# Fitting a nanobody to a bacterial tyrosine phosphatase

How do you grip a surface where a small hydrophobic patch sits among charged and polar groups? Our site, on a protein-tyrosine-phosphatase from a Flavobacteriaceae bacterium, poses just that problem. A helix presents isoleucine and leucine alongside a histidine and two lysines, and the following loop offers asparagine, aspartate, threonine, serine and arginine. Water already satisfies such polar groups, so a binder must replace the hydrogen bonds it takes away.

Here is the target: MRNRILIVCLGNICRSPLAQGIFESYVTEKDILIDSAATSNYHQNASPDHRSIKVGLKHNIDITSQRSRQIKASDFYDFNEIYAVDQSVFETLLKLAPKKEFKHKVKMIDNRDVHDPYYGNEDDFEAVFQHLDSCIQKLIS

And here is our starting nanobody: EVQLVESGGGLVQAGESLRLSCAASGSIGIIEVMGWYRQPPGKQREGVAAILENGDEAYAESVKGRFAISKANAKNTVYLQMNSLRPEDTAVYYCKVIEDAVEYWGQGTQVTVSS

Backbone model:
């Protein structure tokens, strides 16, 4: 029940699956639940973007078993912390929160946006990986 | 339920090659990912290579350029060609298959590389 963390991006195929995998690699306790979700319905029950899988494996992070999903109202009840990868996702989550008191759960994962690499190349995915790894290390310290 | 049988491990000298194979049986769905992982002595299991449904290949940085993954779709079999082997490649190598988001693991095959 404690330490239930949700990481949210637009599609749940590029950024938040990597963030989930990175988070899970740093936490080994059974009581910590890390999950990820999308604000959009663009990708339902989809595997992560193959480019995210590739950059993950390069860094010993295995995300291949993850499947995309849209955030649900129940997530605001079930998770203690909900991290947005960028400002647009953050604002959307605040609108989706079913009650005012859940808005305090919604946080930015970093001071600056994690770039959406969807239309990018391998260098964009490496940069996203490095950014997520850096900010997640700060969160767990 | 998918069952995995690895073969091809053994003892070799540094610089030599080995080819691992892994046959998946009992599959009734779509295999989305096939891959290889290894556990070096006294260390945690780590990813080595994966091949995706569309044929895209992914490699750990430590093996890129030396190892090649491939698959035979008609046989549900994945191969790992390991060239220019180094003592640090010594590990138990495990096959992994993802079918409908479920992980299946083989029992492992030992690869030992002597200097």
């Amino acid at each position: 029940m404690r330490n239930r963390i949700l990481i949210v991006c637009l599609g749940n195929i590029c950024r938040s699956p990597l963030a989930q995998g990175i988070f899970e690699s740093y936490v080994t306790e059974k009581d910590i639940l890390i999950d990820s979700a999308a604000t959009s319905n663009y990708h339902q029950n989809a595997s992560p973007d193959h480019r995210s899988i590739k950059v993950g494996l390069k860094h010993n992070i295995d995300i291949t078993s993850q499947r995309s999903r849209q955030i649900k109202a129940s997530d605001f009840y079930d998770f203690n912390e909900i991290y947005a990868v960028d400002q647009s996702v953050f604002e959307t989550l605040l609108k989706l929160a079913p009650k005012k008191e859940f808005k305090h759960k919604v946080k930015m994962i970093d001071n600056r946006d994690v770039h959406d690499p969807y239309y990018g190349n391998e260098d964009d995915f490496e940069a996203v990986f490095q950014h997520l790894d850096s900010c997640i290390q700060k969160l767990i310290s | 339920e998918v069952q995995l049988v690895e073969s091809g491990g053994g003892l070799v000298q540094a610089g030599e090659s080995l080819r691992l194979s892994c046959a998946a049986s009992g599959s009734i769905g779509i295999i989305e990912v096939m891959g290889w992982y290894r556990q070096p002595p006294g260390k945690q299991r780590e990813g080595v290579a994966a091949i995706l449904e569309n044929g895209d290949e992914a490699y750990a940085e430590s093996v890129k350029g030396r190892f090649a993954i491939s698959k035979a779709n008609a046989k549900n079999t994945v191969y790992l060609q390991m060239n220019s082997l180094r003592p640090e490649d010594t590990a138990v190598y495990y096959c992994k298959v993802i079918e409908d988001a479920v992980e299946y693991w083989g029992q492992g095959t030992q690869v030992t590389v002597s200097s």

Residues are numbered sequentially along each chain, with no antibody numbering scheme. Nothing here is measured in a lab: the structures are predicted, and every outcome is judged from the computed interface.

At the start, the binder's CDR2 covers the helix. Its L52 rests against target H50 and I53, its N54 hydrogen-bonds to H50, and its A58 lies against target K54 and L57. Along the loop, binder K96 forms a salt bridge with target D62, and binder E32 forms another with target R67. We compare each mutant with the best design so far, which we call the baseline.

## 1. E103S

We begin in the binder's CDR3 with E103S, and predicted affinity decreases. The original glutamate hydrogen-bonds to target S65 but sits near the like charge of target D62. Serine removes that charge, yet the mutant cannot be placed on the target with confidence. Perhaps so short a side chain gives up the hydrogen bond, and that costs more than the repulsion does. We keep the starting design.

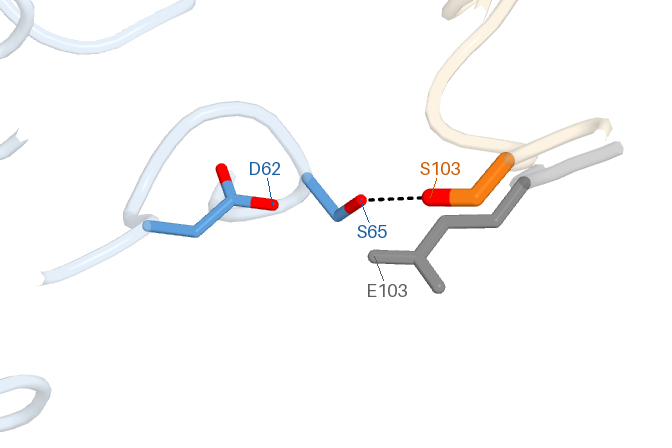
Binder edit E103S beside target D62 and S65, with the old side chain in gray, the new one in orange and target residues in blue. Each close-up shows one of several predicted models, with close polar atoms joined by dashes; some don't hold up in repeat predictions, and the text doesn't count them.

## 2. D56G

With D56G, in CDR2, the nanobody is predicted to bind more weakly. The aspartate only grazes target H50, so its contacts hardly explain why the mutant has no reliable binding mode. Glycine may make the loop too flexible, or the negative charge may be useful near a lysine-bearing helix. The aspartate stays.

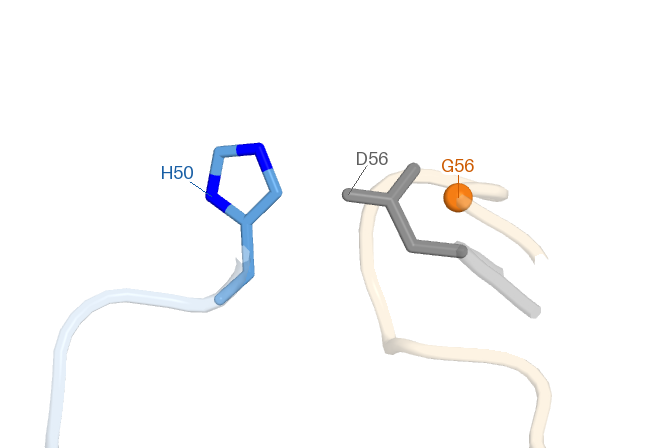
Binder edit D56G, shown with target H50.

## 3. K96R

Next comes K96R in CDR3, which ranks worse than the baseline. Lysine does two jobs here, pairing with target D62 and hydrogen-bonding to target T64. Arginine keeps the charge, but the binder's placement becomes uncertain. A reasonable inference is that the compact ammonium group fits between these partners better than a broad, flat guanidinium does. We retain lysine.

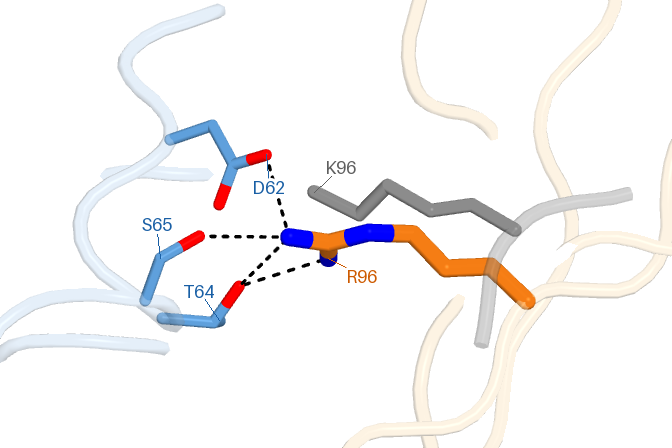
Binder edit K96R among target D62, T64 and S65.

## 4. A101S and E103D

Now we make two CDR3 edits together, A101S and E103D, and predicted affinity increases greatly. Alanine lay against target R67, whereas serine only brushes it. Aspartate, one methylene shorter than glutamate, keeps the hydrogen bond to target S65 without the close approach to target D62.

Contacts appear elsewhere too. The backbone of binder G47 hydrogen-bonds to target N60, binder K96 adds a hydrogen bond to target S65, and binder I98 settles against target T64. Easing the repulsion while keeping the hydrogen bond may let the whole binder seat better, though we cannot divide the credit between the edits. Both enter the new baseline.

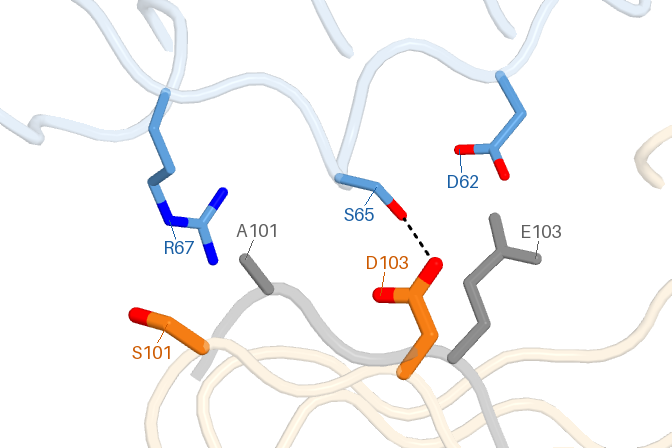
Binder edits E103D and A101S, with target D62, S65 and R67.

## 5. E99D and V102T

Staying in CDR3, E99D with V102T leaves predicted affinity about the same. One edit shortens an acid, and the other swaps a methyl for a hydroxyl. Neither position makes a lasting contact with the target before or after, which probably explains the tolerance. We carry neither edit forward.

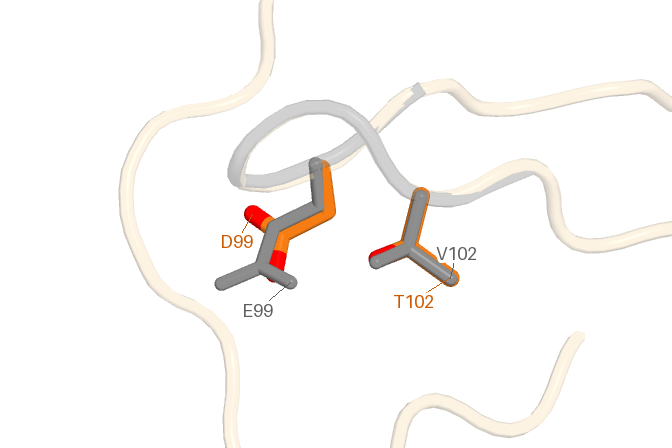
Binder edits E99D and V102T, with no target residue near enough to draw.

## 6. E53H

Back in CDR2, E53H is predicted to destabilize the complex. The glutamate makes glancing contact with target H50, while the new histidine finds no consistent partner. A carboxylate can accept a hydrogen bond from an imidazole and attract it when it is protonated, so an acid may suit this neighborhood better. The baseline stands.

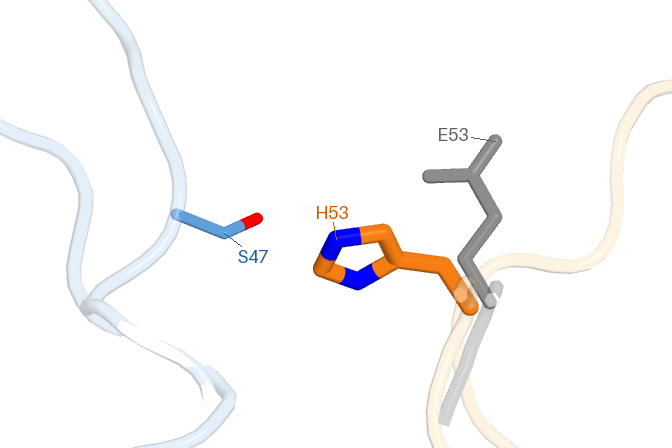
Binder edit E53H, shown with target S47.

## 7. Y59F and S101G

This mutant combines Y59F in CDR2 with S101G in CDR3, and its predicted affinity is much lower. Each edit removes a hydroxyl, but the local contacts hardly change: binder position 59 still skims target L57 and K58, and position 101 still skims target R67. What disappears is the hydrogen bond from the binder's G47 backbone to target N60. That suggests a shift in seating, but this mutant alone cannot tell us which edit is responsible. We drop both.

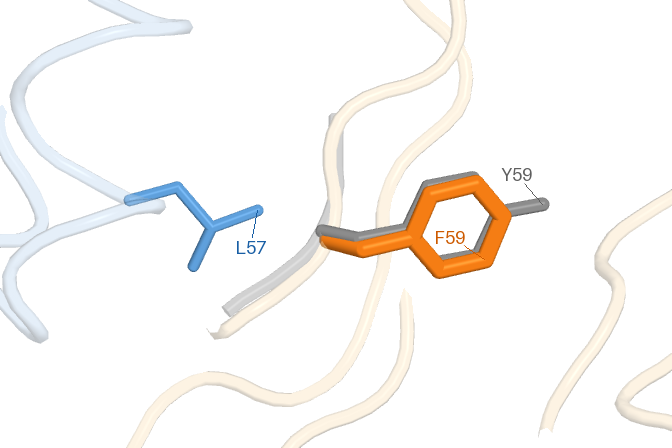
Binder edit Y59F beside target L57.

## 8. L52N and Y59W

Two CDR2 edits, L52N and Y59W, together rank far worse. In the baseline, leucine covers target H50 and I53, and tyrosine lightly meets target L57 and K58. The mutant has no dependable docked structure. Asparagine would put a polar amide against a hydrophobic patch, and tryptophan may be too bulky for its position. Either could be at fault, and we keep neither.

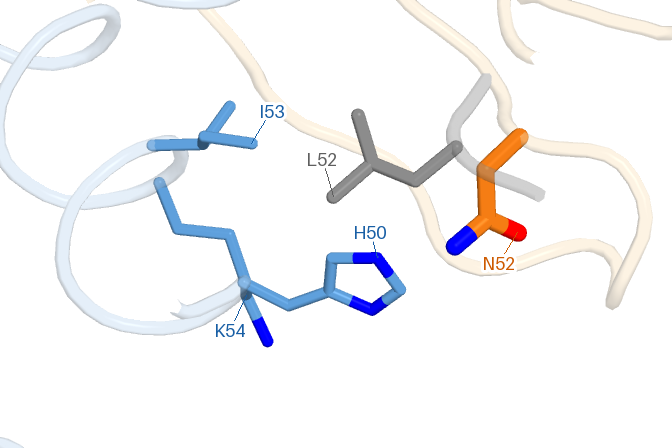
Binder edit L52N, with the mutant overlaid on the baseline's pose near target H50, I53 and K54.

## 9. I98V

I98V takes a single carbon from CDR3, and predicted affinity decreases sharply. Isoleucine fits against target T64 and S65, whereas valine makes only faint contact with target T64 and R67. Binder S101 now leans on R67, evidently without making up the difference. It seems that isoleucine's extra reach fills useful space against this loop, so it stays. Notice that even polar residues offer surfaces for close packing.

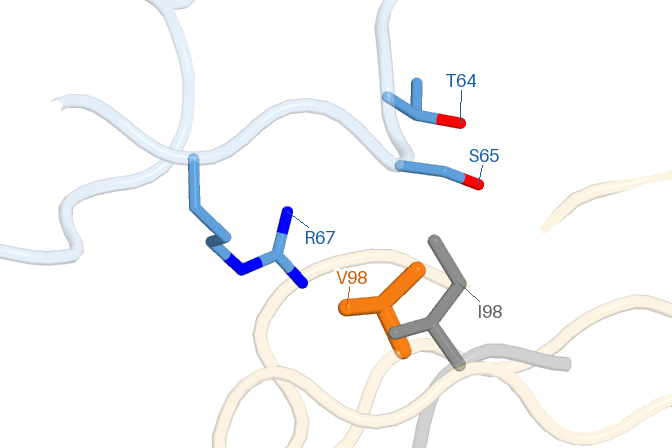
Binder edit I98V, with target T64, S65 and R67.

## 10. E53D

With E53D in CDR2, the nanobody is predicted to bind more tightly. Where glutamate only brushed target H50, aspartate makes a hydrogen bond to it. The charge is unchanged, so geometry is the likely explanation: the shorter side chain may hold its carboxylate where the imidazole can use it. Histidine at this binder position offered no carboxylate at all. E53D joins A101S and E103D in the baseline.

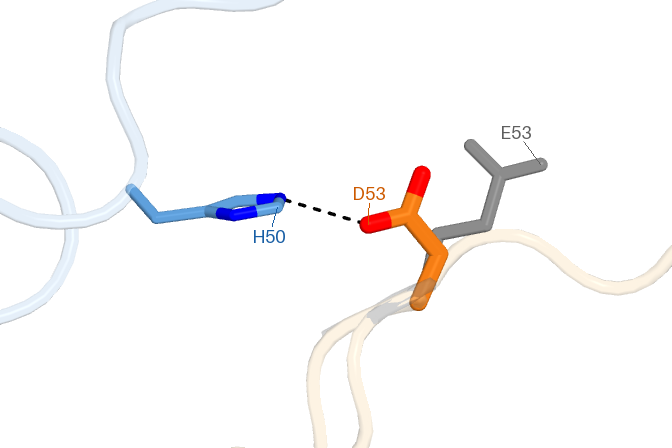
Binder edit E53D beside target H50.

## 11. L52S and K96H

Pairing L52S in CDR2 with K96H in CDR3 is predicted to destabilize the complex severely. The leucine was packed against target H50 and I53, and the lysine tied together target D62, T64 and S65. Without them, no convincing arrangement emerges. Serine offers little hydrophobic surface, and histidine is shorter than lysine and mostly uncharged at neutral pH. Both losses are plausible causes, and we cannot separate them. The baseline is unchanged.

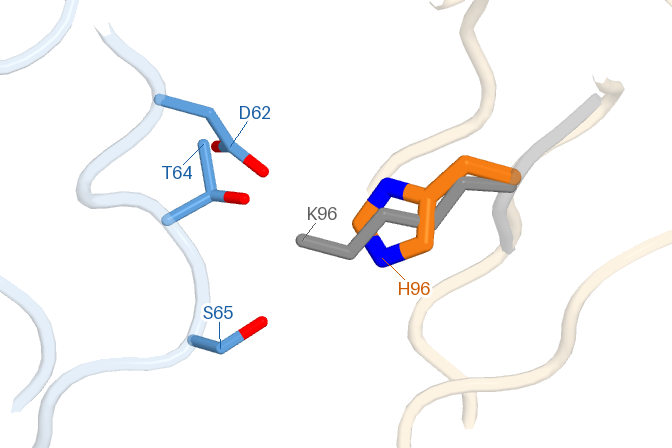
Binder edit K96H, with the mutant superimposed on the baseline's pose beside target D62, T64 and S65.

## 12. L52Y

On its own, L52Y gives far lower predicted affinity. Leucine's fit against target H50 and I53 gives way to a complex whose geometry is uncertain. This time we can assign the effect to binder position 52. Tyrosine's long, rigid ring may not fit the space that leucine occupies. Together with the asparagine and serine mutants, each complicated by a second edit, this suggests a need for a medium-sized aliphatic side chain. We keep leucine.

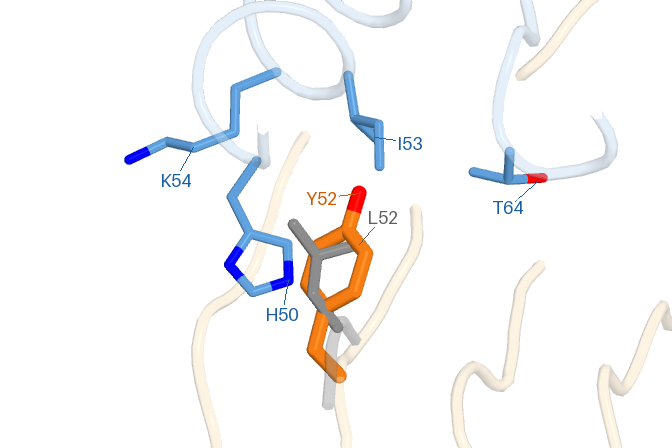
Binder edit L52Y, with the mutant placed in the baseline's pose near target H50, I53, K54 and T64.

## 13. Y59F

Now we see Y59F alone, and it ranks about level with the baseline. Phenylalanine grazes target L57 and K58 just as tyrosine does, so the hydroxyl appears dispensable. This points to S101G, or the combination, as the trouble in mutant 7, although the baseline has since acquired E53D. The edit is not carried forward.

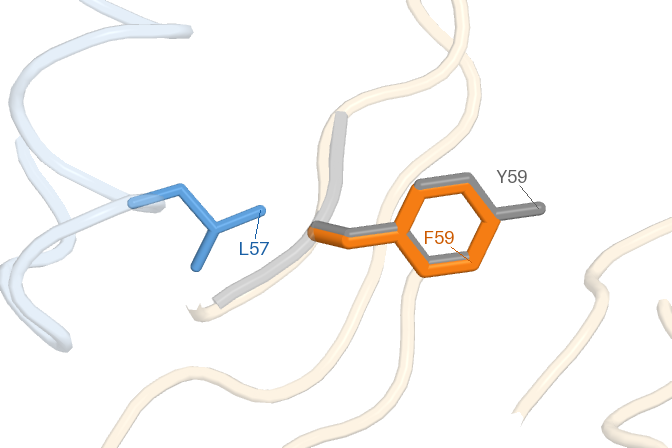
Binder edit Y59F, shown with target L57.

## 14. Y59I

At the same CDR2 position we try Y59I, and predicted affinity is higher. Isoleucine has the same marginal contact with target L57 and K58, so the local contacts do not explain the gain. The differences lie in the framework, where binder S62 gains a hydrogen bond to target N60 and binder Y37 loses one to target D62. Replacing the ring with a smaller, branched side chain may let the framework settle differently. Y59I enters the baseline.

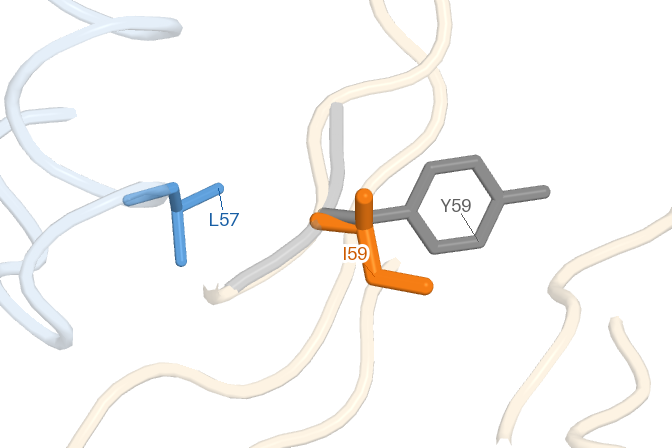
Binder edit Y59I beside target L57.

## 15. A58F and S101L

The mutant carrying A58F in CDR2 and S101L in CDR3 is predicted to bind much more weakly. Alanine sat snugly against target K54 and L57, and serine just reached target R67. With both enlarged, the binder finds no well-defined position. Crowding is a plausible cause, at the helix, the loop or both. Neither edit is kept.

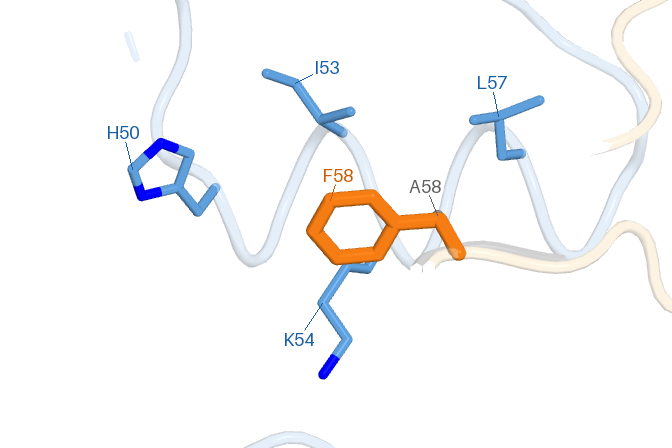
Binder edit A58F, with the mutant overlaid on the baseline's pose beside target H50, I53, K54 and L57.

## What this target wants

Our best design carries E53D, Y59I, A101S and E103D. It ranks far better than the starting nanobody, and its interface is predicted with confidence.

Here is its sequence: EVQLVESGGGLVQAGESLRLSCAASGSIGIIEVMGWYRQPPGKQREGVAAILDNGDEAIAESVKGRFAISKANAKNTVYLQMNSLRPEDTAVYYCKVIEDSVDYWGQGTQVTVSS

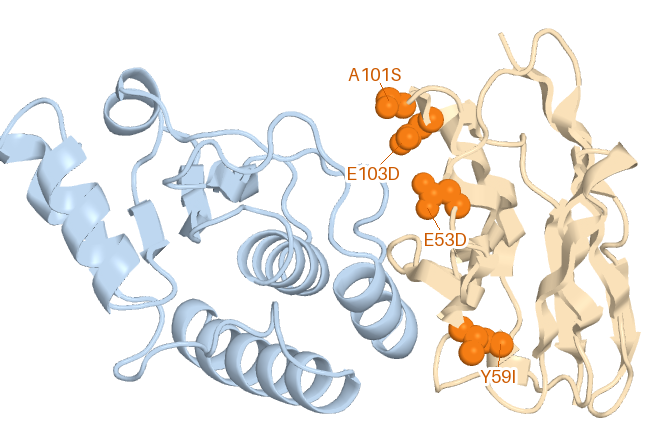
The whole final complex, with the target in pale blue, the binder in pale orange and side chains that differ from the start as orange spheres.

So what do the predictions favor? Along the helix, they favor leucine at binder position 52, against target H50 and I53, with binder D53 and N54 hydrogen-bonding to that histidine. Binder position 56 does better as aspartate than as glycine, and in the final model it rests on target K54. Position 58 of the binder probably needs to stay small, and position 59 prefers isoleucine to tyrosine or phenylalanine.

Along the loop, they favor lysine at binder position 96, linking target D62, T64 and S65, and isoleucine at 98, against target T64. The binder's S101 and D103 are favored as a pair, with the short acid reaching target S65 while avoiding target D62. The model also shows binder E32 paired with target R67, and framework residues G47 and S62 hydrogen-bonding to target N60, though no edit tests those positions.

The predictions argue against replacing the binder's L52 or K96, trimming its I98, or introducing glycine or extra bulk where its loops meet the target. Above all, they favor side chains of matching length, since at this site a single carbon can change the outcome even when charge and polarity stay the same.